Biochemist: The target is a DUF169 domain-containing protein from Bacteroidota.

Target sequence: MDKNVFIENFRKAFGDYELPVAFWYSEKPLVDSEKTRGCFIKDLKPARLGGSVSLNAEMISCGGGKTYTGFITPPHHIPAFVSNKERYKESPEMVADFILNLDMLDKSGLYINFSSISNIGNFDNIEGLLFFATPDVLSGLVSWALYDTNAPDAVSVPFGSGCSSLVAQVVVENRRAGGRVFLGLFDPSVRPHVEPDILSLAIPMSRFRTMYYTFERSCLTESHAWEKVRTRIEENSKNLM

Starting binder: KKTLEELIKLYMALMKKKMRAQSTGDTTGPGAFTAADKARLRDVMEQLIVYTLAYFAENGPESVKKDPNFSI

In silico complex, binder last:
């Protein structure tokens, strides 16, 4: 896989739309970063804009962020909190059952690093790619993810924390050599921390290794329907308001 | 029967076992997270729900942020 070939293909398909963010664990930080405040998803913005962010456990202020990056074990109050306080599940027992069946990550290093793919040398040691996408961009990404498979869970929408669908599930899927990609950022708790029209698609590197070779054969290169969507994506990227 | 402290310790051990097994891809051997482990973790979590709901009723849910029983 060649990073520069992928970036070129991405630019042809999506214009100047923001590149995906790669993430991985390490023992030393890639860069110095500030402690997060509230949901750390909003603090990934420097990586989305072409830079990098490195965070350890102490720098992540939210419990969900610490949990789904694998830095802590989920606190035992979560079933009651999600059900009775947040009201995202009908009962605490439903939340407990959900957690028992959810892929959970134990940390793989002292730091988690997020970097635009413009700043990485190659895809070696990357856990996955995070796409922050408008509906137009997301339509292309999902069409690409479904091009070579009819698996009913090829594009998975697990309910839960946005950090789970961006990090924990991605790492576990990559480590098991899995083929699912994950839609995320649907939970109301995360929505104030991203642009109102941004959702996420997270691709484990295990899946990206196959999707990389289908990109140019998918609708993203030579489809009349996609050309119309790409034109609108490019028009929106020129928004000066 | 079990105290809150004993339940928290069991929860932490079983949940950590789950997280390690899933992170390493271990599906067999002594580190695997078995169906028996899952059933035991479910039972511990159900008991902790009872304690947590009583705590919420007395102190409010946001009090967990200041209580060492709810932090690592």
């Amino acid at each position: 896989m060649d990073k520069n070939v992928f970036i070129e293909n991405f630019r042809k398909a999506f214009g100047d739309y923001e590149l995906p963010v790669a993430f991985w664990y390490s023992e030393k930080p890639l860069v110095d970063s500030e402690k997060t405040r509230g949901c750390f998803i909003k603090d990934l913005k420097p990586a989305r804009l072409g830079g990098s962010v490195s965070l350890n456990a102490e720098m992540i202020s939210c419990g969900g962020g610490k949990t789904y990056t694998g830095f802590i074990t989920p606190p035992h109050h979560i079933p009651a909190f999600v059900s009775n306080k947040e009201r995202y599940k009908e009962s605490p027992e439903m939340v407990a059952d959900f957690i028992l069946n959810l892929d959970m990550l134990d940390k793989s290093g002292l730091y988690i690093n997020f970097s635009s793919i413009s700043n990485i040398g190659n895809f070696d040691n990357i856990e996955g790619l995070l796409f922050f996408a408008t509906p137009d961009v997301l339509s292309g990404l999902v069409s690409w993810a479904l091009y070579d498979t009819n698996a009913p869970d090829a594009v998975s929408v697990p309910f839960g924390s946005g950090c789970s669908s961006l990090v924990a599930q991605v790492v576990v899927e990559n480590r098991r050599a899995g083929g699912r990609v994950f839609l995320g950022l649907f939970d109301p708790s995360v929505r104030p921390h991203v642009e109102p029209d941004i959702l996420s698609l997270a691709i484990p590197m295990s899946r990206f290794r196959t999707m990389y070779y289908t990109f140019e054969r998918s609708c993203l290169t030579e489809s009349h329907a996609w050309e119309k969507v790409r034109t609108r994506i490019e028009e929106n990227s020129k928004n000066l308001m | 029967k079990k105290t809150l402290e004993e339940l928290i310790k069991l929860y932490m051990a079983l949940m950590k076992k789950k997280m390690r097994a899933q992170s390493t891809g271990d599906t067999t051997g002594p580190g695997a997270f078995t169906a028996a482990d899952k059933a035991r973790l479910r039972d511990v979590m159900e008991q902790l729900i009872v304690y947590t709901l009583a705590y919420f009723a007395e102190n409010g849910p946001e009090s967990v942020k200041k209580d060492p029983n709810f932090s690592i």

What site does this minibinder face?

Structural biologist: A surface of helices and loops. The binder's first helix follows target Thr73 to His76 and Leu100 to Asp106, while its second crosses the target helices bearing Ala80 and Ala96, then leads into a looped tail. All structures and binding outcomes here are computed predictions, not assay measurements.

Biochemist: With the starting design as the reference, what do Tyr11Asn, Phe56Thr and Pro61Tyr do?

Structural biologist: Predicted binding is about the same, so the reference stays. Asn11 gives up tyrosine's packing and hydrogen bond at target Pro74, and Thr56 leaves target Ala80 and Phe81. New hydrogen bonds from the tail's backbone to target His76 and His77 may compensate.

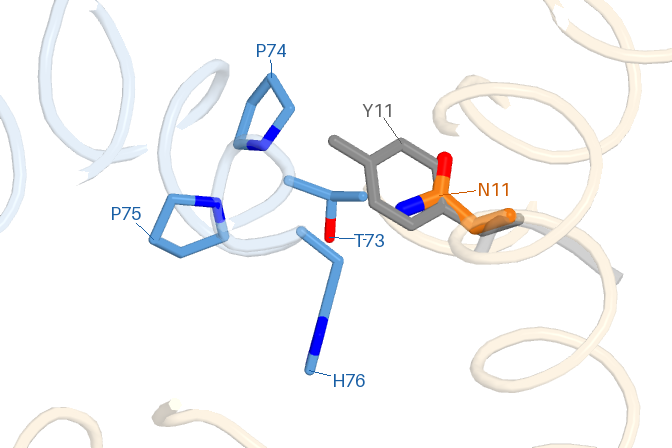
Tyr11Asn beside target Thr73 to His76, with the old side chain gray, the new orange and target residues blue. Here and below, any dashes link polar atoms that lie close in one sampled model; the discussion ignores those that don't recur across predictions.

Biochemist: What about Leu41Met and Arg42Val, in the second helix?

Structural biologist: Predicted affinity decreases sharply, and the mutant cannot be placed reliably. Both original residues rest against target Leu100, and Arg42 forms a salt bridge with target Asp97. Valine cannot supply that charge, which may contribute.

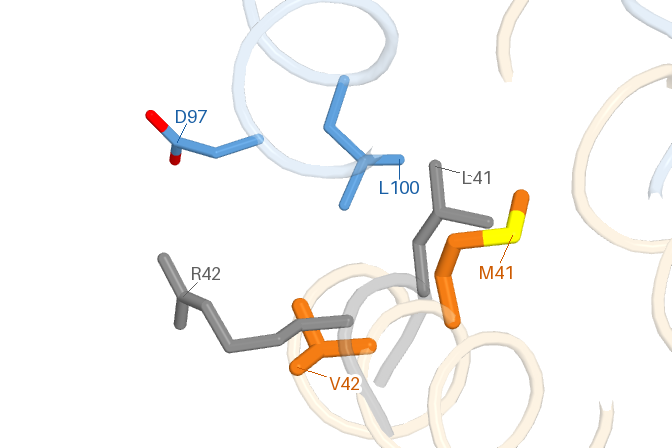
Arg42Val and Leu41Met near target Asp97 and Leu100.

Biochemist: And Ile49His, Thr52Tyr and Ile72Ala?

Structural biologist: This mutant is predicted to bind far worse. His49 loses target Glu93, and the binder's Ala72 no longer reaches the target's Ile72. Tyr52 adds a hydrogen bond to target His76, but neighboring binder residues lose packing, suggesting that the second helix fits less snugly.

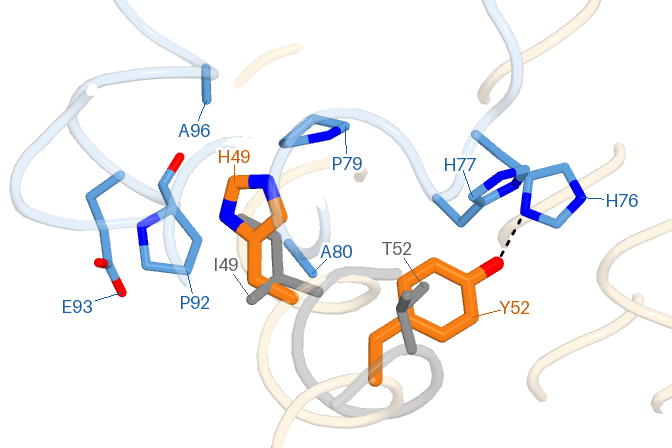
Ile49His and Thr52Tyr with target His76, Pro79, Ala80 and Glu93.

Biochemist: What happens with Tyr11Pro, Leu41Tyr and Ile49Leu?

Structural biologist: The predicted effect is strongly negative, with no dependable binding geometry. Proline may distort the first helix, while the other replacements could disturb packing at target Leu100 and Pro79.

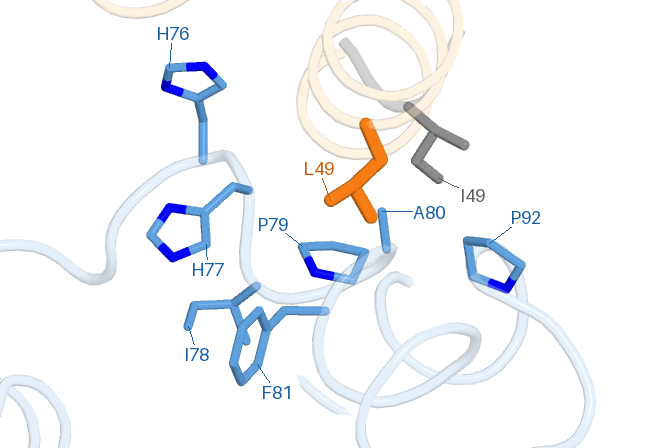
Ile49Leu laid onto the reference pose, near target Pro79, Ala80 and Pro92.

Biochemist: How do Lys18Gly and Met45Ile fare?

Structural biologist: Predicted binding is much weaker, and the binder shifts. Glycine removes the first helix's hydrogen bond to the backbone of target Leu102. Flexible Met45 lies against target Ala96, Ile99 and Leu100, whereas branched isoleucine meets Pro92 instead. Either loss could unseat the binder.

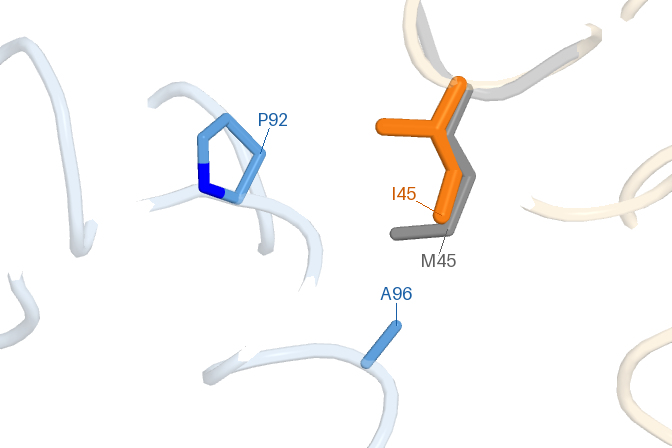
Met45Ile near target Pro92 and Ala96, with the old binder laid onto the new pose.

Biochemist: And Leu41Arg, Arg42Phe and Met45Asp together?

Structural biologist: The mutant is far inferior by the score, and its placement is uncertain. It puts charges where hydrophobic side chains meet target Leu100 and removes the partner of target Asp97, both plausibly costly.

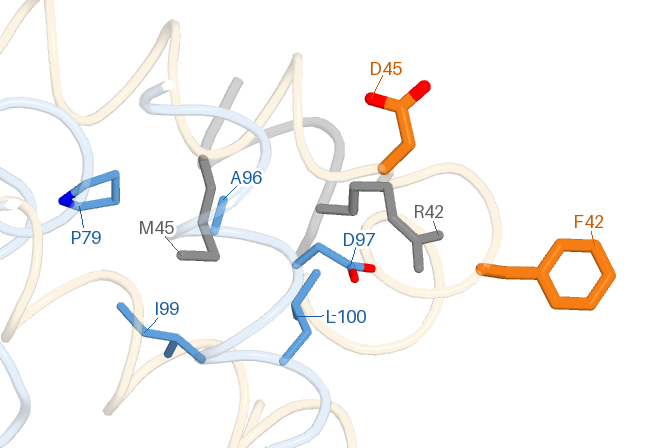
Met45Asp and Arg42Phe laid onto the reference pose, near target Ala96, Asp97, Ile99 and Leu100.

Biochemist: What do Met19Asn, Ser23Val and Thr52Val give?

Structural biologist: A large decrease in predicted affinity, without a reliable model of the complex. Shorter, polar asparagine probably cannot match methionine's reach from target Thr73 to Leu105, and Val23 lacks a hydroxyl for the backbone of target Asp106.

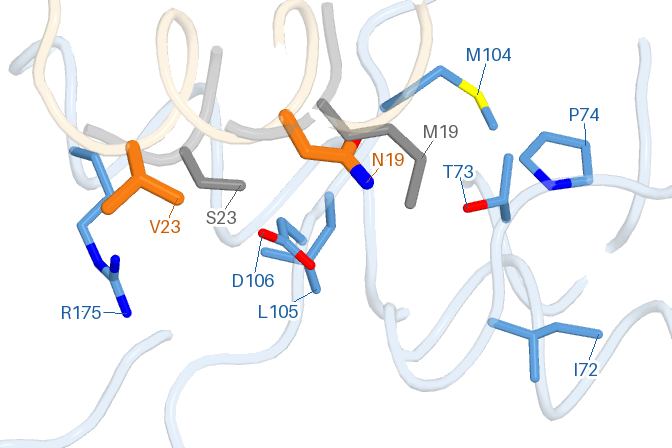
Met19Asn and Ser23Val laid onto the reference pose, near target Thr73, Leu105 and Asp106.

Biochemist: What about Lys38Arg in the second helix, with Lys65Phe and Pro68Phe in the tail?

Structural biologist: Predicted binding is stronger, and this mutant becomes the reference. Arg38 keeps the hydrogen bond to target Asn101 and adds one to the backbone of Leu100. Previously unengaged tail positions now offer rings, Phe65 to target Phe81 and Phe68 to target Pro75. Any of these could help.

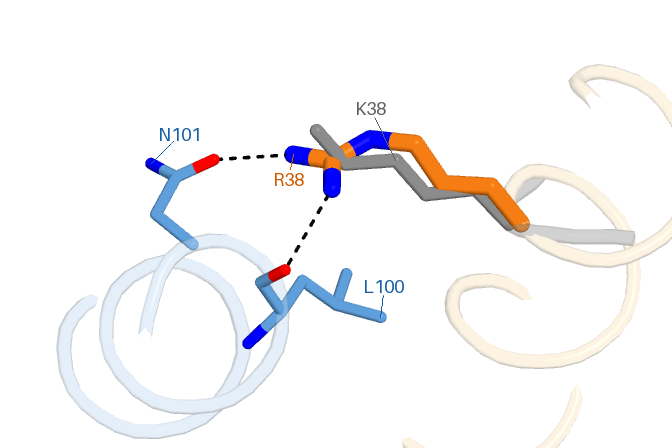
Lys38Arg beside target Leu100 and Asn101.

Biochemist: From there, how do Tyr11Ser and Met45Leu compare?

Structural biologist: The predicted effect is negative. Ser11 leaves target Pro74 to His76, and Leu45 keeps target Ala96 and Leu100 but misses Ile99. Since an earlier mutant tolerates losing Tyr11, methionine's reach may matter more.

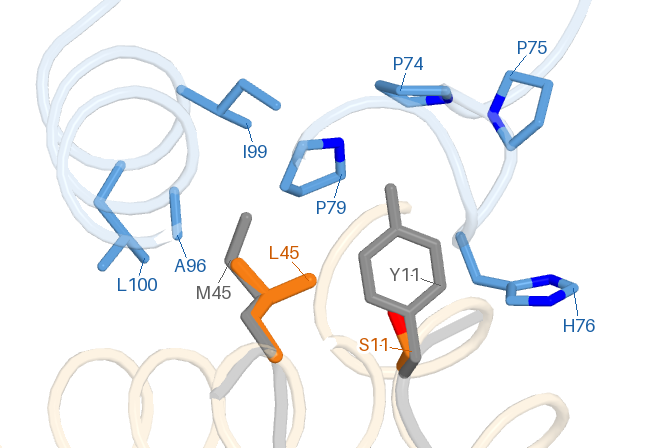
Met45Leu and Tyr11Ser with target Pro74, His76, Ala96 and Ile99.

Biochemist: And Gln22Asn, Phe56Leu and Ser71Tyr?

Structural biologist: Predicted affinity is essentially unchanged, so none is kept. Tyr71 settles among target Tyr88, Ser161 and Asp187, but Asn22 loses the hydrogen bond to target Asp103, and Leu56 only grazes target Ala80. Gains and losses may cancel.

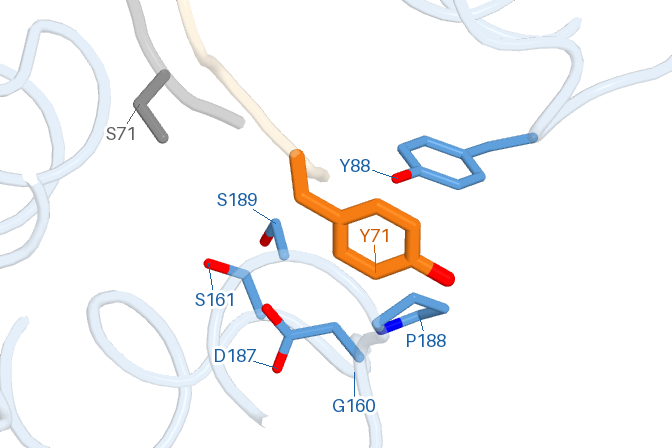
Ser71Tyr near target Tyr88, Ser161 and Asp187, with the old binder laid onto the new pose.

Biochemist: What do Ile49Val and Val64Thr do?

Structural biologist: The mutant is predicted to bind worse. Shorter Val49 retains target Pro79 and Pro92 but loses Glu93, while polar Thr64 in the tail leaves target His77. Reduced packing is the likely cause.

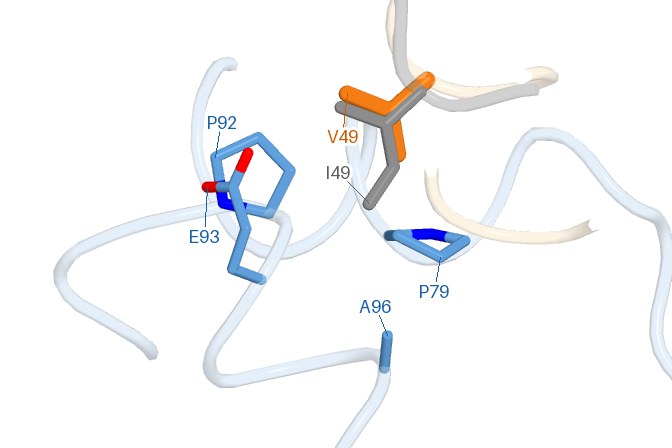
Ile49Val beside target Pro79, Pro92 and Glu93.

Biochemist: How about Tyr11Phe and Met19Lys, in the first helix?

Structural biologist: Predicted binding is weaker. Phe11 lacks the hydroxyl that bonds to the backbone of target Pro74. Lys19 gains a hydrogen bond to the backbone of target Gly70 but leaves Thr73 and Pro74, which may suit uncharged methionine better.

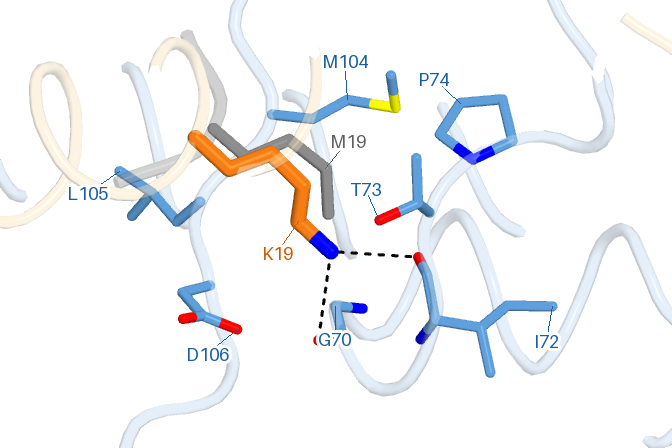
Met19Lys with target Gly70, Thr73, Pro74 and Leu105.

Biochemist: And Arg38Leu with Leu48Gln?

Structural biologist: That mutant is inferior by the score. Leu38 still touches target Leu100 but cannot make arginine's hydrogen bonds, a plausible cost. Gln48 stays against target His76, though its polarity could also matter.

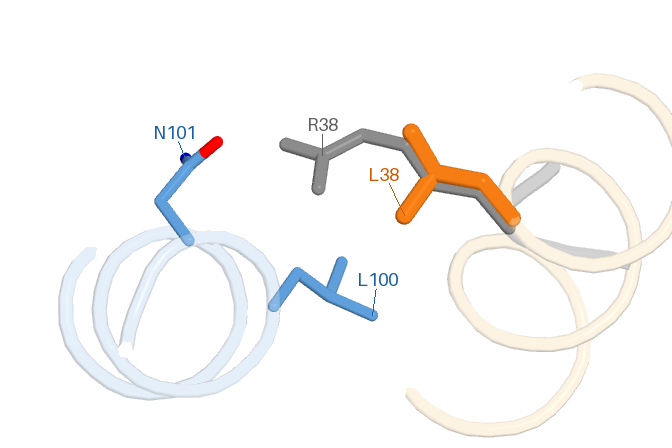
Arg38Leu beside target Leu100 and Asn101.

Biochemist: What comes of Gln22Phe, Ser23Leu and Leu41Phe?

Structural biologist: Predicted affinity decreases greatly. All three still touch the target, but positions 22 and 23 lose their hydrogen bonds to target Asp103, Met104, Asp106 and Arg175. Hydrophobic bulk seems a poor substitute along this polar edge.

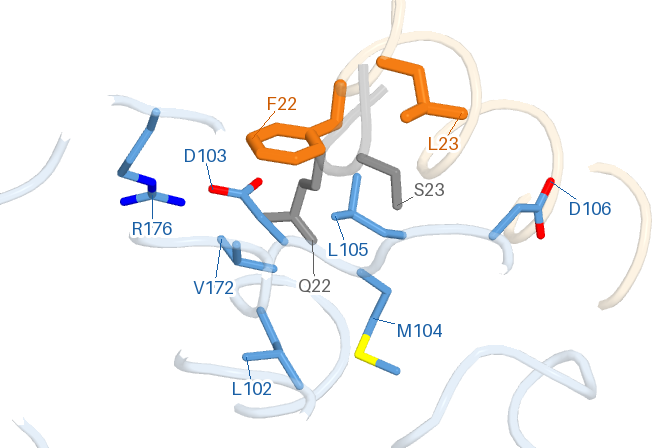
Gln22Phe and Ser23Leu with target Asp103 to Asp106 and Val172.

Biochemist: And Tyr11Leu, Asn69Thr and Ser71Ala?

Structural biologist: Predicted binding is far weaker, and no trustworthy arrangement emerges. In the reference, Tyr11 bonds to target Pro74, Asn69 pairs backbones with target Gly63, and Ser71 only brushes the surface. Those contacts do not explain so large a drop.

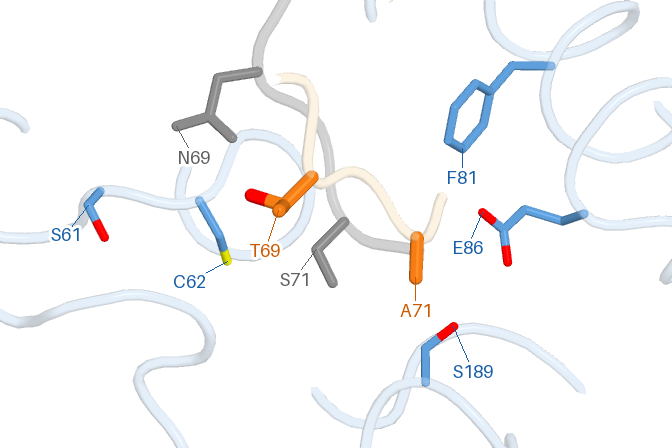
Ser71Ala and Asn69Thr laid onto the reference pose, near target Cys62, Glu86 and Ser189.

Biochemist: What about Thr52Asp and Asn69Arg?

Structural biologist: Predicted affinity increases, making this the reference. Asp52 trades packing at target Ala80 for contact with His77 and a hydrogen bond to His76. Arg69 pairs backbones with target Gly64 instead of Gly63 and reaches Ser189. Either replacement could be responsible.

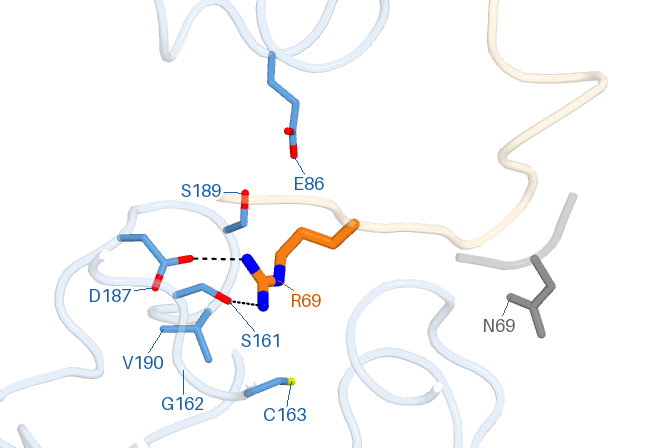
Asn69Arg near target Glu86, Asp187 and Ser189, with the old binder laid onto the new pose.

Biochemist: How do Met45Val, Leu48Ile and Asp52Glu fare?

Structural biologist: Their predicted effect is negative. Ile48 and Glu52 preserve the contacts with target His76, but short Val45 loses target Ile99 and Leu100 and scarcely reaches Ala96. That gap, along with reduced packing by binder Leu53 and Phe56, may explain it.

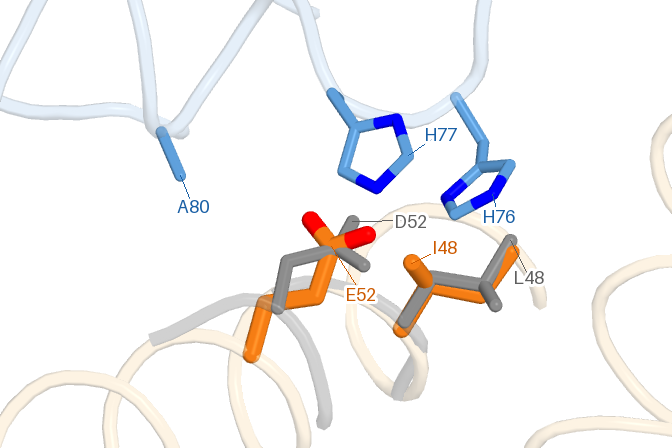
Asp52Glu and Leu48Ile beside target His76, His77 and Ala80.

Biochemist: Which design is best overall?

Structural biologist: The one carrying Lys38Arg, Thr52Asp, Lys65Phe, Pro68Phe and Asn69Arg. It is predicted to bind better than the start, with a confidently modelled interface.

Final binder: KKTLEELIKLYMALMKKKMRAQSTGDTTGPGAFTAADRARLRDVMEQLIVYDLAYFAENGPESVFKDFRFSI

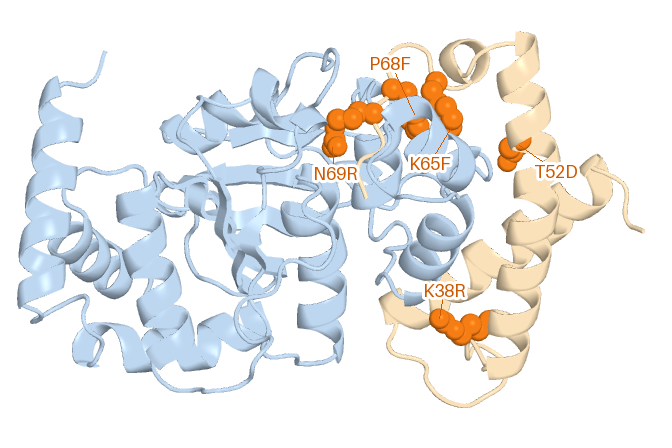
The final complex, with the target pale blue, the binder pale orange and side chains that differ from the start as orange spheres.

Biochemist: So what does this target want from a binder?

Structural biologist: The predictions favor a hydrophobic center with polar edges, although grouped replacements leave individual roles inferred. The center uses flexible Met19 between target Pro74 and Leu105, Leu41 and Met45 around target Leu100, and Ile49 at target Pro79 and Pro92.

At the edges, they favor hydrogen bonding from Lys18, Gln22 and Ser23 to target Leu102 through Asp106, from Arg38 to target Leu100 and Asn101, and from Asp52 to target His76, plus positive Arg42 opposite target Asp97. The favored tail offers aromatic Phe65 and Phe70 to target Phe81, Phe68 to target Cys62, and the backbone of Arg69 to target Gly64. Tyr11 and Phe56 appear replaceable in some combinations.

The predictions argue against charging the hydrophobic center, swapping hydrogen-bonding side chains for hydrophobic ones, or shortening Met45: every mutant that replaces it is predicted to bind worse.